Tuning a nanobody against a phage gp6-like head-tail connector protein

The target, a phage gp6-like head-tail connector protein: MNEIIQDLLIDIPKASPNKLELLIKRAINQINNYLNKNFSESDSIKNFKYAIEQIVLDTYLYQQSKQYKDGIVRITEGERSIEYKSTSSTGRVIFTDEVKAMLPTPYVRLMG

The starting binder, a nanobody (VHH): EVQLVESGGGLVQAGGSLRLSCVASGINISNHRMAWYRQPPGNERDWVATIFRGITFYADSVKGRFTVSRDNAKNTLYLQMNSLEPEDTATYYCWDIYNQIWGQGTLVTVSS

A model of the two together, with the target as the first chain:
């Protein structure tokens, strides 16, 4: 956990370590769903570190852009004090073909 | 202040080779996650390759033909393109994910 957070802080030094940990856990969940196999957090970090880092980086930078865009829309509309409409990036991550190239072929479910 | 400038594009026959360069100024890219994208005429930009700390990833369509590399002393990213096909015709862009900056692009035309 700490090593992967330090790696990400090289690329995005202004990111909160607590937010990075949250995104890492979401990335791990997404990878497990994609692979159709449950790896522990430690096994996921050991085996898929770079895929996790790419997911977190893409998601963080997407959220930065969306948050900035949402903020501008509110100011332009001039309607309300800061109401952060957090829609649904909770539990979602950016999952690209680049990330899939870092992962093994998904496991086929062999039994019920 | 931060700029990425691509060069090395041109007209080449199918089966030929080109090496693209992306020179960075205003930043040191040695630890940055850098990527090549391409935009075929009339289409969206597609991911081609990524380099991160000496580790490389490729789109399936270019695996074995393209090689991304970095020269830290020259602060330059390279894309070696071999066995070019007409489908590789596109404007090629380098991208620094940390700064969210694109270069201007360099056109590659592959004729049969």
């Amino acid at each position: 956990m700490n090593e992967i957070i330090q790696d990400l802080l090289i690329d995005i030094p202004k990111a909160s370590p607590n937010k990075l940990e949250l995104l890492i856990k979401r990335a791990i969940n997404q990878i497990n769903n994609y692979l159709n196999k449950n790896f522990s957090e430690s096994d996921s970090i050991k085996n898929f570190k770079y895929a996790i880092e790419q997911i977190v980086l893409d998601t963080y930078l997407y959220q930065q852009s969306k948050q900035y865009k949402d903020g501008i829309v509110r100011i332009t509309e001039g309607e309300r004090s800061i109401e952060y409409k957090s829609t649904s990036s909770t539990g979602r991550v950016i999952f690209t073909d680049e990330v899939k190239a870092m992962l093994p072929t998904p496991y086929v479910r062999l039994m019920g | 202040e931060v700029q990425l400038v691509e060069s090395g594009g041109g007209l080449v026959q199918a089966g030929g080779s080109l090496r693209l360069s992306c020179v960075a100024s205003g930043i040191n890219i040695s630890n940055h996650r850098m990527a090549w994208y391409r935009q075929p005429p009339g289409n969206e930009r597609d991911w081609v390759a990524t380099i991160f700390r000496g580790i490389t990833f490729y789109a399936d369509s270019v695996k074995g033909r393209f090689t991304v590399s970095r020269d830290n002393a020259k602060n330059t990213l390279y894309l070696q393109m071999n066995s070019l096909e007409p489908e590789d015709t596109a404007t090629y862009y380098c991208w620094d994910i940390y700064n969210q900056i694109w270069g201007q692009g360099t056109l590659v035309t592959v004729s049969s």

The site on the target was mostly helical. It included acidic residues (D7, D11, E53, D97, E98), nonpolar and aromatic ones (I10, Y50, L57, L61, I72, A101, M102), the polar or basic K49, Q54 and R74, and a loop carrying Y68, K69 and D70. Numbering runs sequentially along each chain and follows no antibody scheme.

All the structures here, and every gain, loss or tie in binding, are computational estimates rather than measurements. Each variant was made from the best design so far, beginning with the starting nanobody, which could not be placed on the target with confidence.

The first mutant was R33→K, in the binder's CDR1, and its predicted binding was diminished. Lysine kept the positive charge but gave up arginine's flat guanidinium group, which can donate hydrogen bonds in several directions. Neither version had a reliable pose, so no particular contact could be blamed.

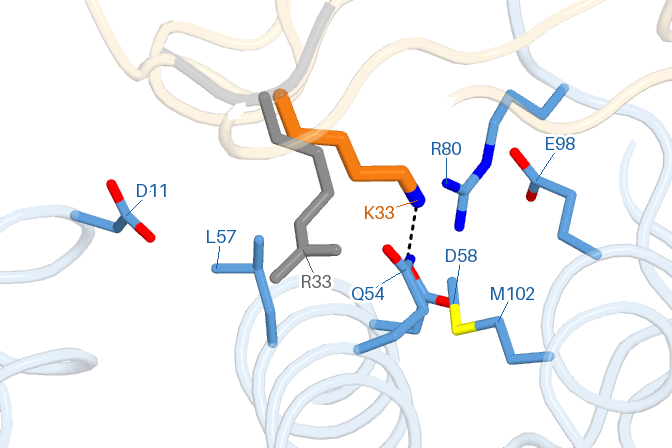
Binder mutation R33→K, with the old side chain in gray, the new one in orange and target residues, including D11, Q54 and L57, in blue. Each close-up shows one of several predicted models, with close polar atoms joined by dashes; some don't hold up in repeat predictions, and the text doesn't count them.

I97→Y, in CDR3, was predicted to leave the nanobody about as potent a binder as before. A branched aliphatic side chain became a larger aromatic one, and the placement remained uncertain. With nothing gained, I97 stayed.

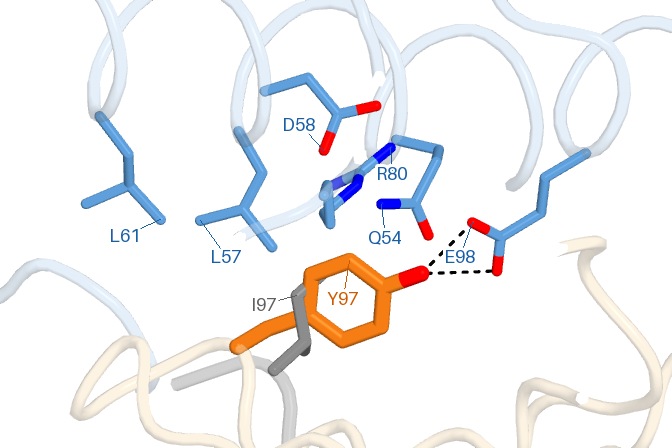
Binder mutation I97→Y, shown with target Q54, L57, D58 and L61.

For the F52→E variant, in CDR2, computed binding was weaker than that of the starting design. The mutation traded a hydrophobic ring for a carboxylate, which is costly to bury and might be unwelcome at a site with so many acidic residues. That was only an inference, since neither pose was trustworthy.

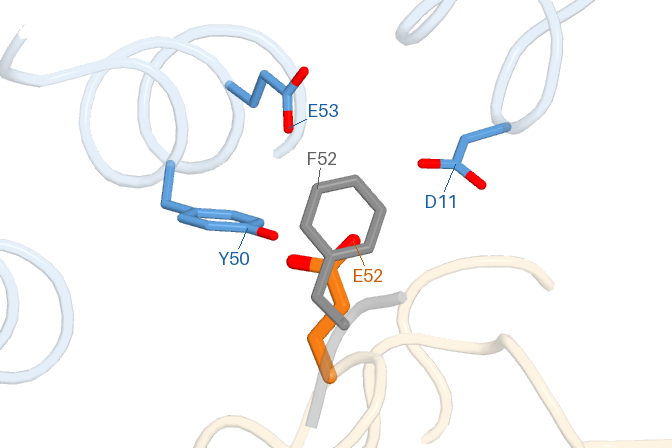
Binder mutation F52→E, shown with target D11, Y50 and E53.

The Y98→E variant's modelled grip on the target was looser than before. This again replaced an aromatic residue with an acid, now in CDR3. Charge repulsion was a possible cause, but there was no settled binding mode in which to check it.

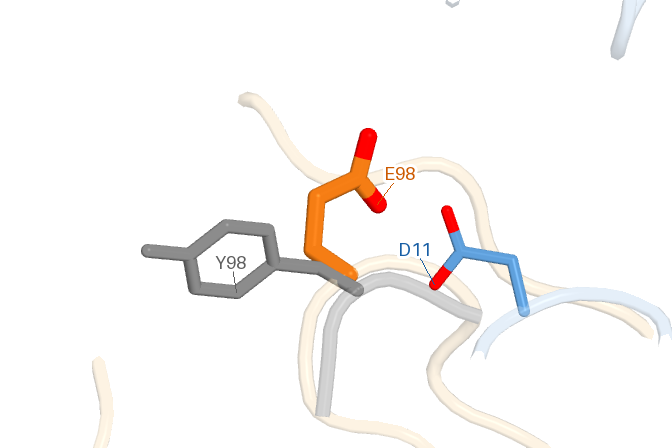
Binder mutation Y98→E beside target D11, with the old binder laid onto the new pose.

Carrying R33→S, the binder was predicted to be impaired. Serine removed both the charge and most of the reach of this CDR1 side chain, leaving a short hydroxyl group. The complex stayed too uncertain to show which loss mattered.

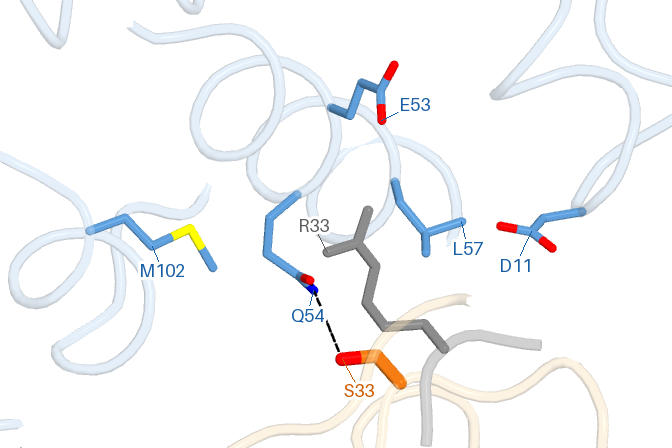
Binder mutation R33→S, shown with target D11, E53, Q54 and L57.

The T50→A variant's expected affinity decreased. Alanine stripped a hydroxyl and a methyl group from this CDR2 position, so the side chain could no longer form hydrogen bonds. No dependable contacts were available on either side of the comparison.

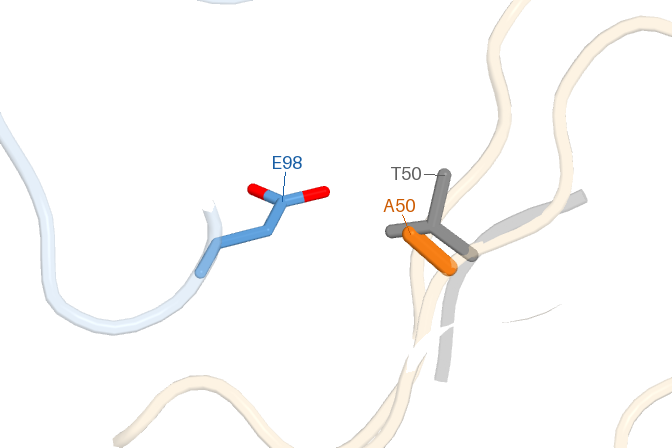
Binder mutation T50→A, shown with target E98.

In mutant R33→W, computed binding to the target was reduced. Tryptophan offered bulk and a hydrogen-bond donor, but it is rigid and uncharged. The pose remained unresolved, and size alone apparently did not substitute for arginine.

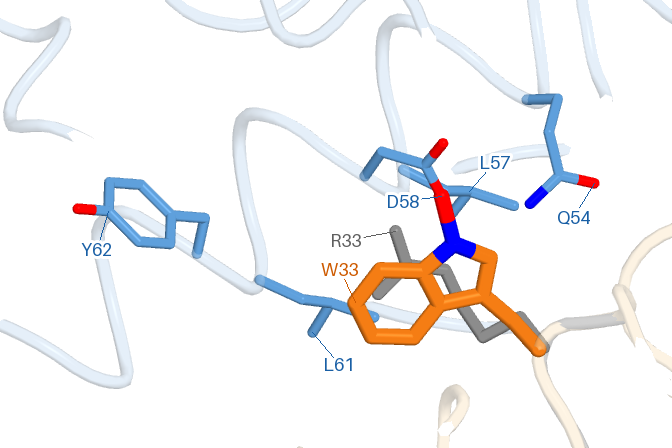
Binder mutation R33→W with target Q54, L57, L61 and Y62, the old binder laid onto the new pose.

R53→F, in CDR2, was predicted to make the nanobody a less potent binder. A flexible cation became a hydrophobic ring. Losing positive charge could plausibly hurt against acidic surface, though neither version was placed well enough to confirm it.

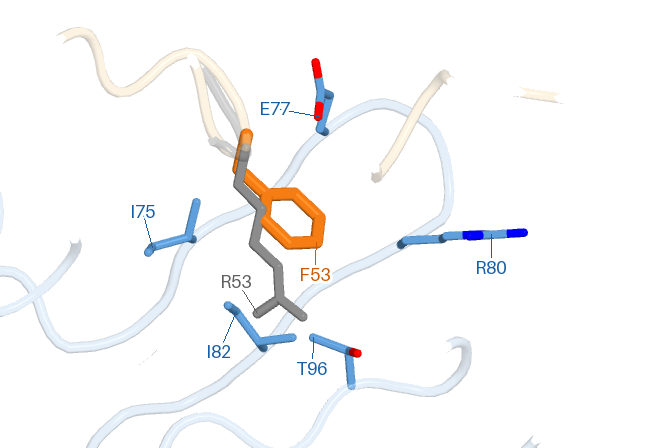
Binder mutation R53→F with target I75, E77, R80 and I82, the old binder superimposed on the new pose.

With R33→L, modelled binding was weaker than that of the best design so far, still the starting sequence. Leucine supplied hydrocarbon somewhat like the stem of arginine, without its charged tip. Again there were no reliable contacts to explain the drop.

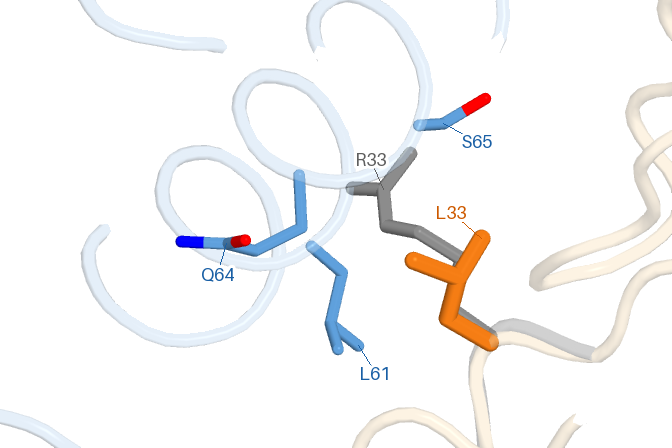
Binder mutation R33→L with target L61, Q64 and S65, the old binder laid onto the new pose.

The R33→P variant's predicted hold on the target was looser too. Proline removes a backbone hydrogen-bond donor and restricts the chain, so it might have disturbed CDR1 as well as deleting the charge. The binding mode remained undefined, and R33 was kept.

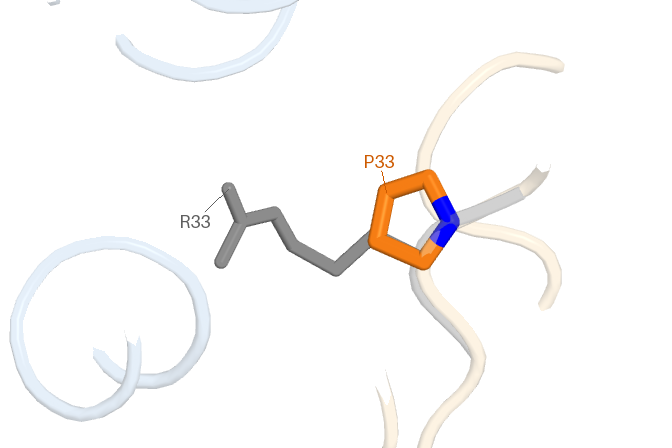
Binder mutation R33→P, with the old binder laid onto the new pose and no target residue near enough to draw.

Carrying Y98→R, the binder improved in predicted binding, and this variant became the best design so far. Where the tyrosine version had no credible placement, the nanobody now settled on the target. Its new CDR3 arginine formed a salt bridge with target D11, hydrogen-bonded to the backbone of target I10 and rested against both residues.

A cation suits an aspartate neighbor, which would also fit the poorer showing of glutamate at this position. However, this comparison could not separate the benefit of adding arginine from that of removing tyrosine.

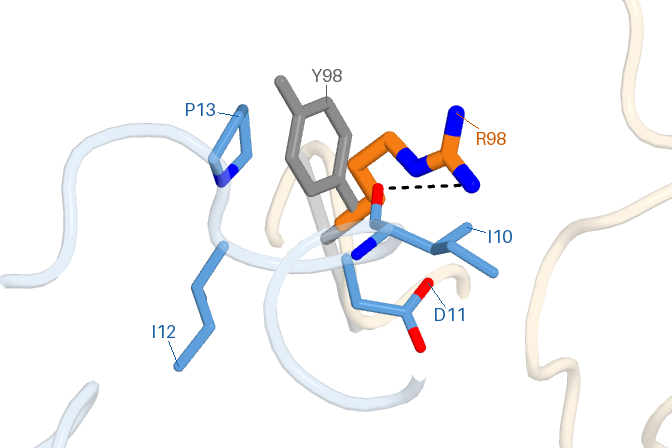
Binder mutation Y98→R, shown with target I10, D11, I12 and P13.

When R33→P was made on the design containing R98, computed affinity decreased sharply. Before the mutation, binder R33 made a salt bridge with target E53, donated a hydrogen bond to target Q54 and lay against target L57. With proline, the nanobody could no longer be placed confidently.

Those contacts suggested why lysine, serine, tryptophan, leucine and proline had all fallen short. Arginine seemed to combine charge, reach and hydrogen-bond geometry in a way that none of them reproduced.

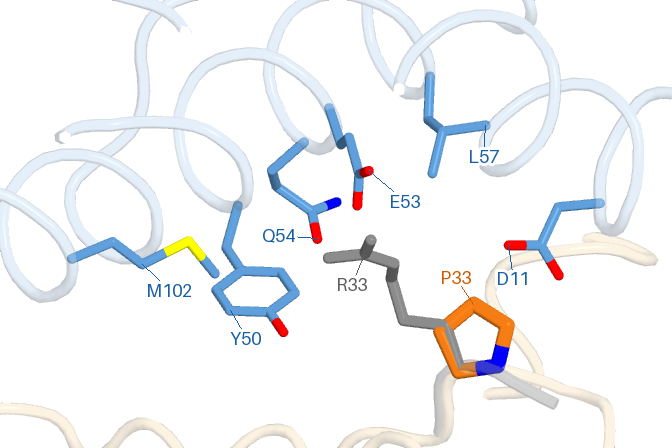
Binder mutation R33→P with target E53, Q54 and L57, the variant laid onto the earlier design's pose.

In mutant R98→G, predicted binding was roughly preserved. Glycine gave up the salt bridge to target D11 and the hydrogen bond to target I10, and only grazed target D11 and L61. Elsewhere, binder F52 gained contact with target D7, binder R53 was no longer close to the like-charged target K49, and binder I97 lost contact with target L61.

These shifts may have offset one another. The tie also implied that the salt bridge was dispensable, and that part of the earlier gain may have come from losing tyrosine. The best design so far kept R98.

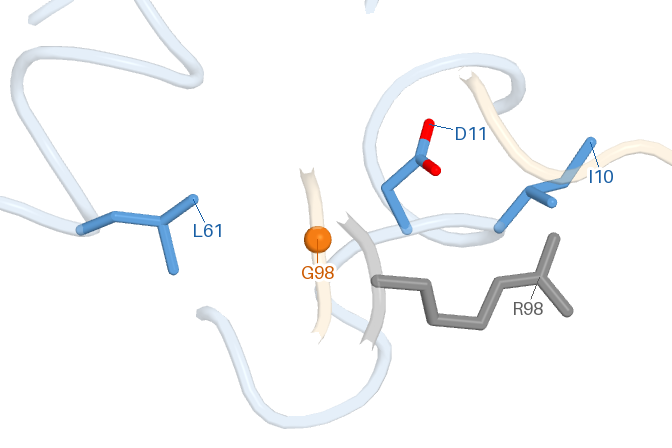
Binder mutation R98→G, shown with target I10, D11 and L61.

F57→I, in CDR2, was predicted to render the binder less potent. The phenylalanine had nestled against target Y50 and M102, whereas the isoleucine variant had no dependable pose. Tyrosine and methionine are both good partners for an aromatic ring, and a shorter, branched side chain probably could not cover the same surface despite being hydrophobic.

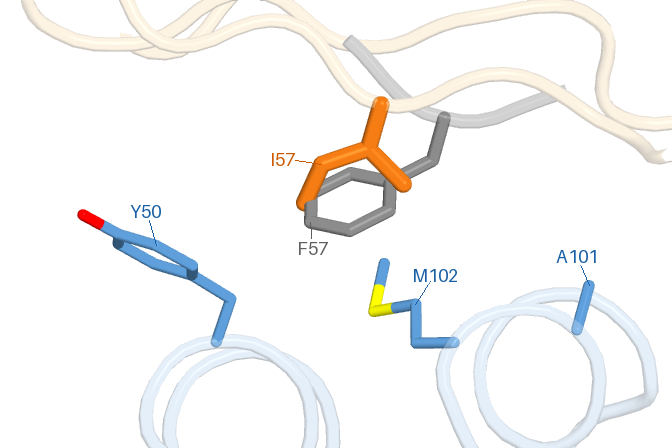
Binder mutation F57→I, shown with target Y50, A101 and M102.

For the I97→L variant, computed binding was far stronger than that of the best design so far, and the mutation was carried forward alongside R98. Both isomers sat against target L57 and L61, so this CDR3 position kept its partners. Around it, binder R33 gained a salt bridge with target D11, while binder R98 lost its close packing with target I10 and D11.

Leucine branches one carbon farther from the backbone than isoleucine, which may have let it fit the two target leucines more comfortably. The contacts alone did not account for so large a gain.

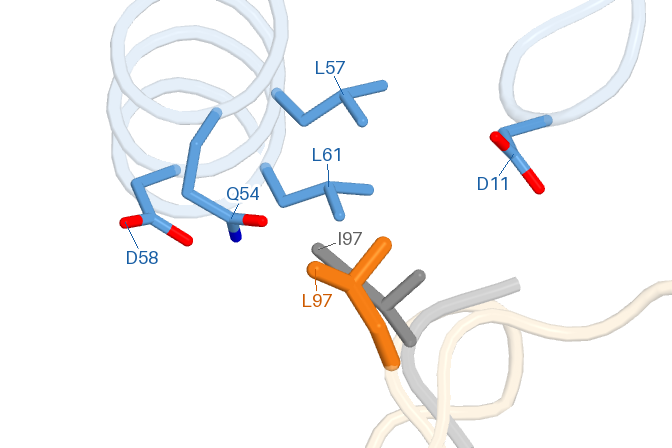
Binder mutation I97→L, shown with target D11, Q54, L57 and L61.

The I55→A variant's modelled grip was tighter than before, and A55 joined L97 and R98 in the best design so far. This CDR2 residue touched target Y50 both as isoleucine and as alanine. The new contacts appeared elsewhere, between binder F57 and target A101 and between binder Q100 and target Y68. A reasonable reading was that trimming the side chain let the nanobody seat itself more closely.

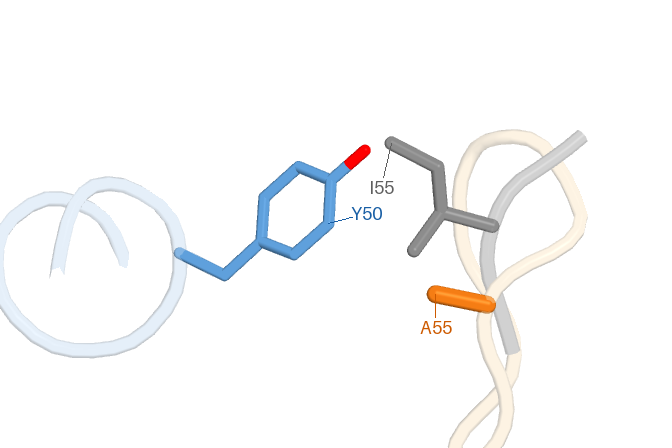
Binder mutation I55→A, shown with target Y50.

Carrying F57→I on this updated background, the binder was severely impaired in predicted binding. The ring had by now been touching target Y50, A101 and M102, and replacing it again left the pose uncertain. The penalty was larger than before, consistent with the ring having become more important as it engaged more of the patch.

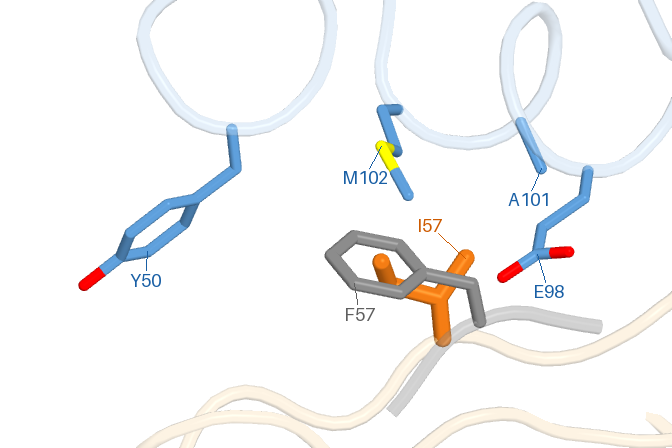
Binder mutation F57→I, shown with target Y50, E98, A101 and M102.

The L97→N variant's expected affinity fell steeply. Leucine had fitted against target L57 and L61, but asparagine scarcely reached them, and the nanobody shifted. Binder R98 regained packing with target D11, yet binder Y37 lost its hydrogen bond to target K69, and binder R45 lost both its salt bridge with target D70 and its contact with target I72.

Asparagine is close to leucine in size, but its amide finds no hydrogen-bond partners on leucine side chains. The losses in the framework suggested that this hydrophobic contact helped position the whole nanobody.

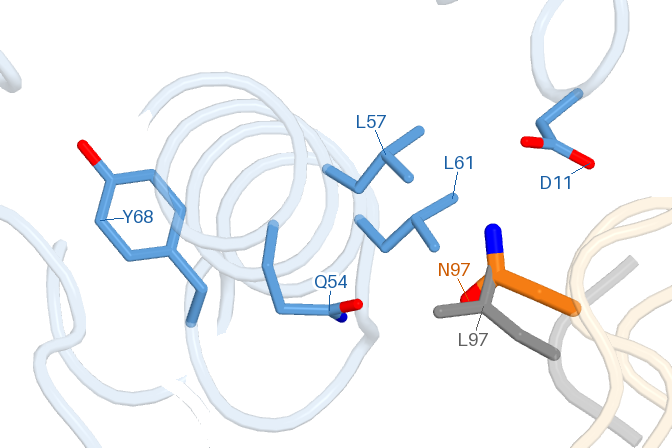
Binder mutation L97→N, shown with target D11, L57, L61 and Y68.

The best design overall was I55→A/I97→L/Y98→R, with a confidently modelled interface and far better predicted binding than the start. Its sequence: EVQLVESGGGLVQAGGSLRLSCVASGINISNHRMAWYRQPPGNERDWVATIFRGATFYADSVKGRFTVSRDNAKNTLYLQMNSLEPEDTATYYCWDLRNQIWGQGTLVTVSS

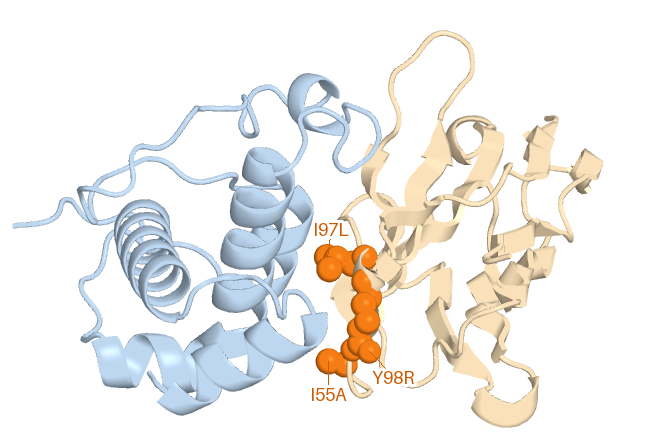
The whole final complex, with the target in pale blue, the binder in pale orange and the side chains from I55→A/I97→L/Y98→R as orange spheres.

For this target, the predictions favored well-fitted hydrophobic side chains at two patches. Against target L57 and L61, binder position 97 did best as leucine, far ahead of isoleucine and asparagine, while tyrosine only matched isoleucine in the starting design. Against target Y50, A101 and M102, they favored phenylalanine over isoleucine at binder position 57. Target Y50 was also met by the binder's F52 and by position 55, where a small alanine did better than isoleucine.

Around those patches, the predictions favored arginine at binder position 33, facing target E53 and Q54, over every replacement tried. They also favored keeping binder T50, hydrogen-bonded to target E98 in the final model, and binder R53, paired with target D7 despite the nearby target K49. Binder position 98, beside target D11, was more permissive: arginine beat tyrosine, but glycine did about as well as arginine.

The rest of the modelled interface was never mutated, so its preferences remained untested. Binder Y37, R45, W95, Q100 and W102 together covered target Y68, K69, D70 and I72, and binder W47 lay against target D97, E98 and A101. Among the binder positions that were explored, the predictions argued against acids at 52 or 98, a polar amide at 97, losing the ring at 57, and giving up R33, T50 or R53.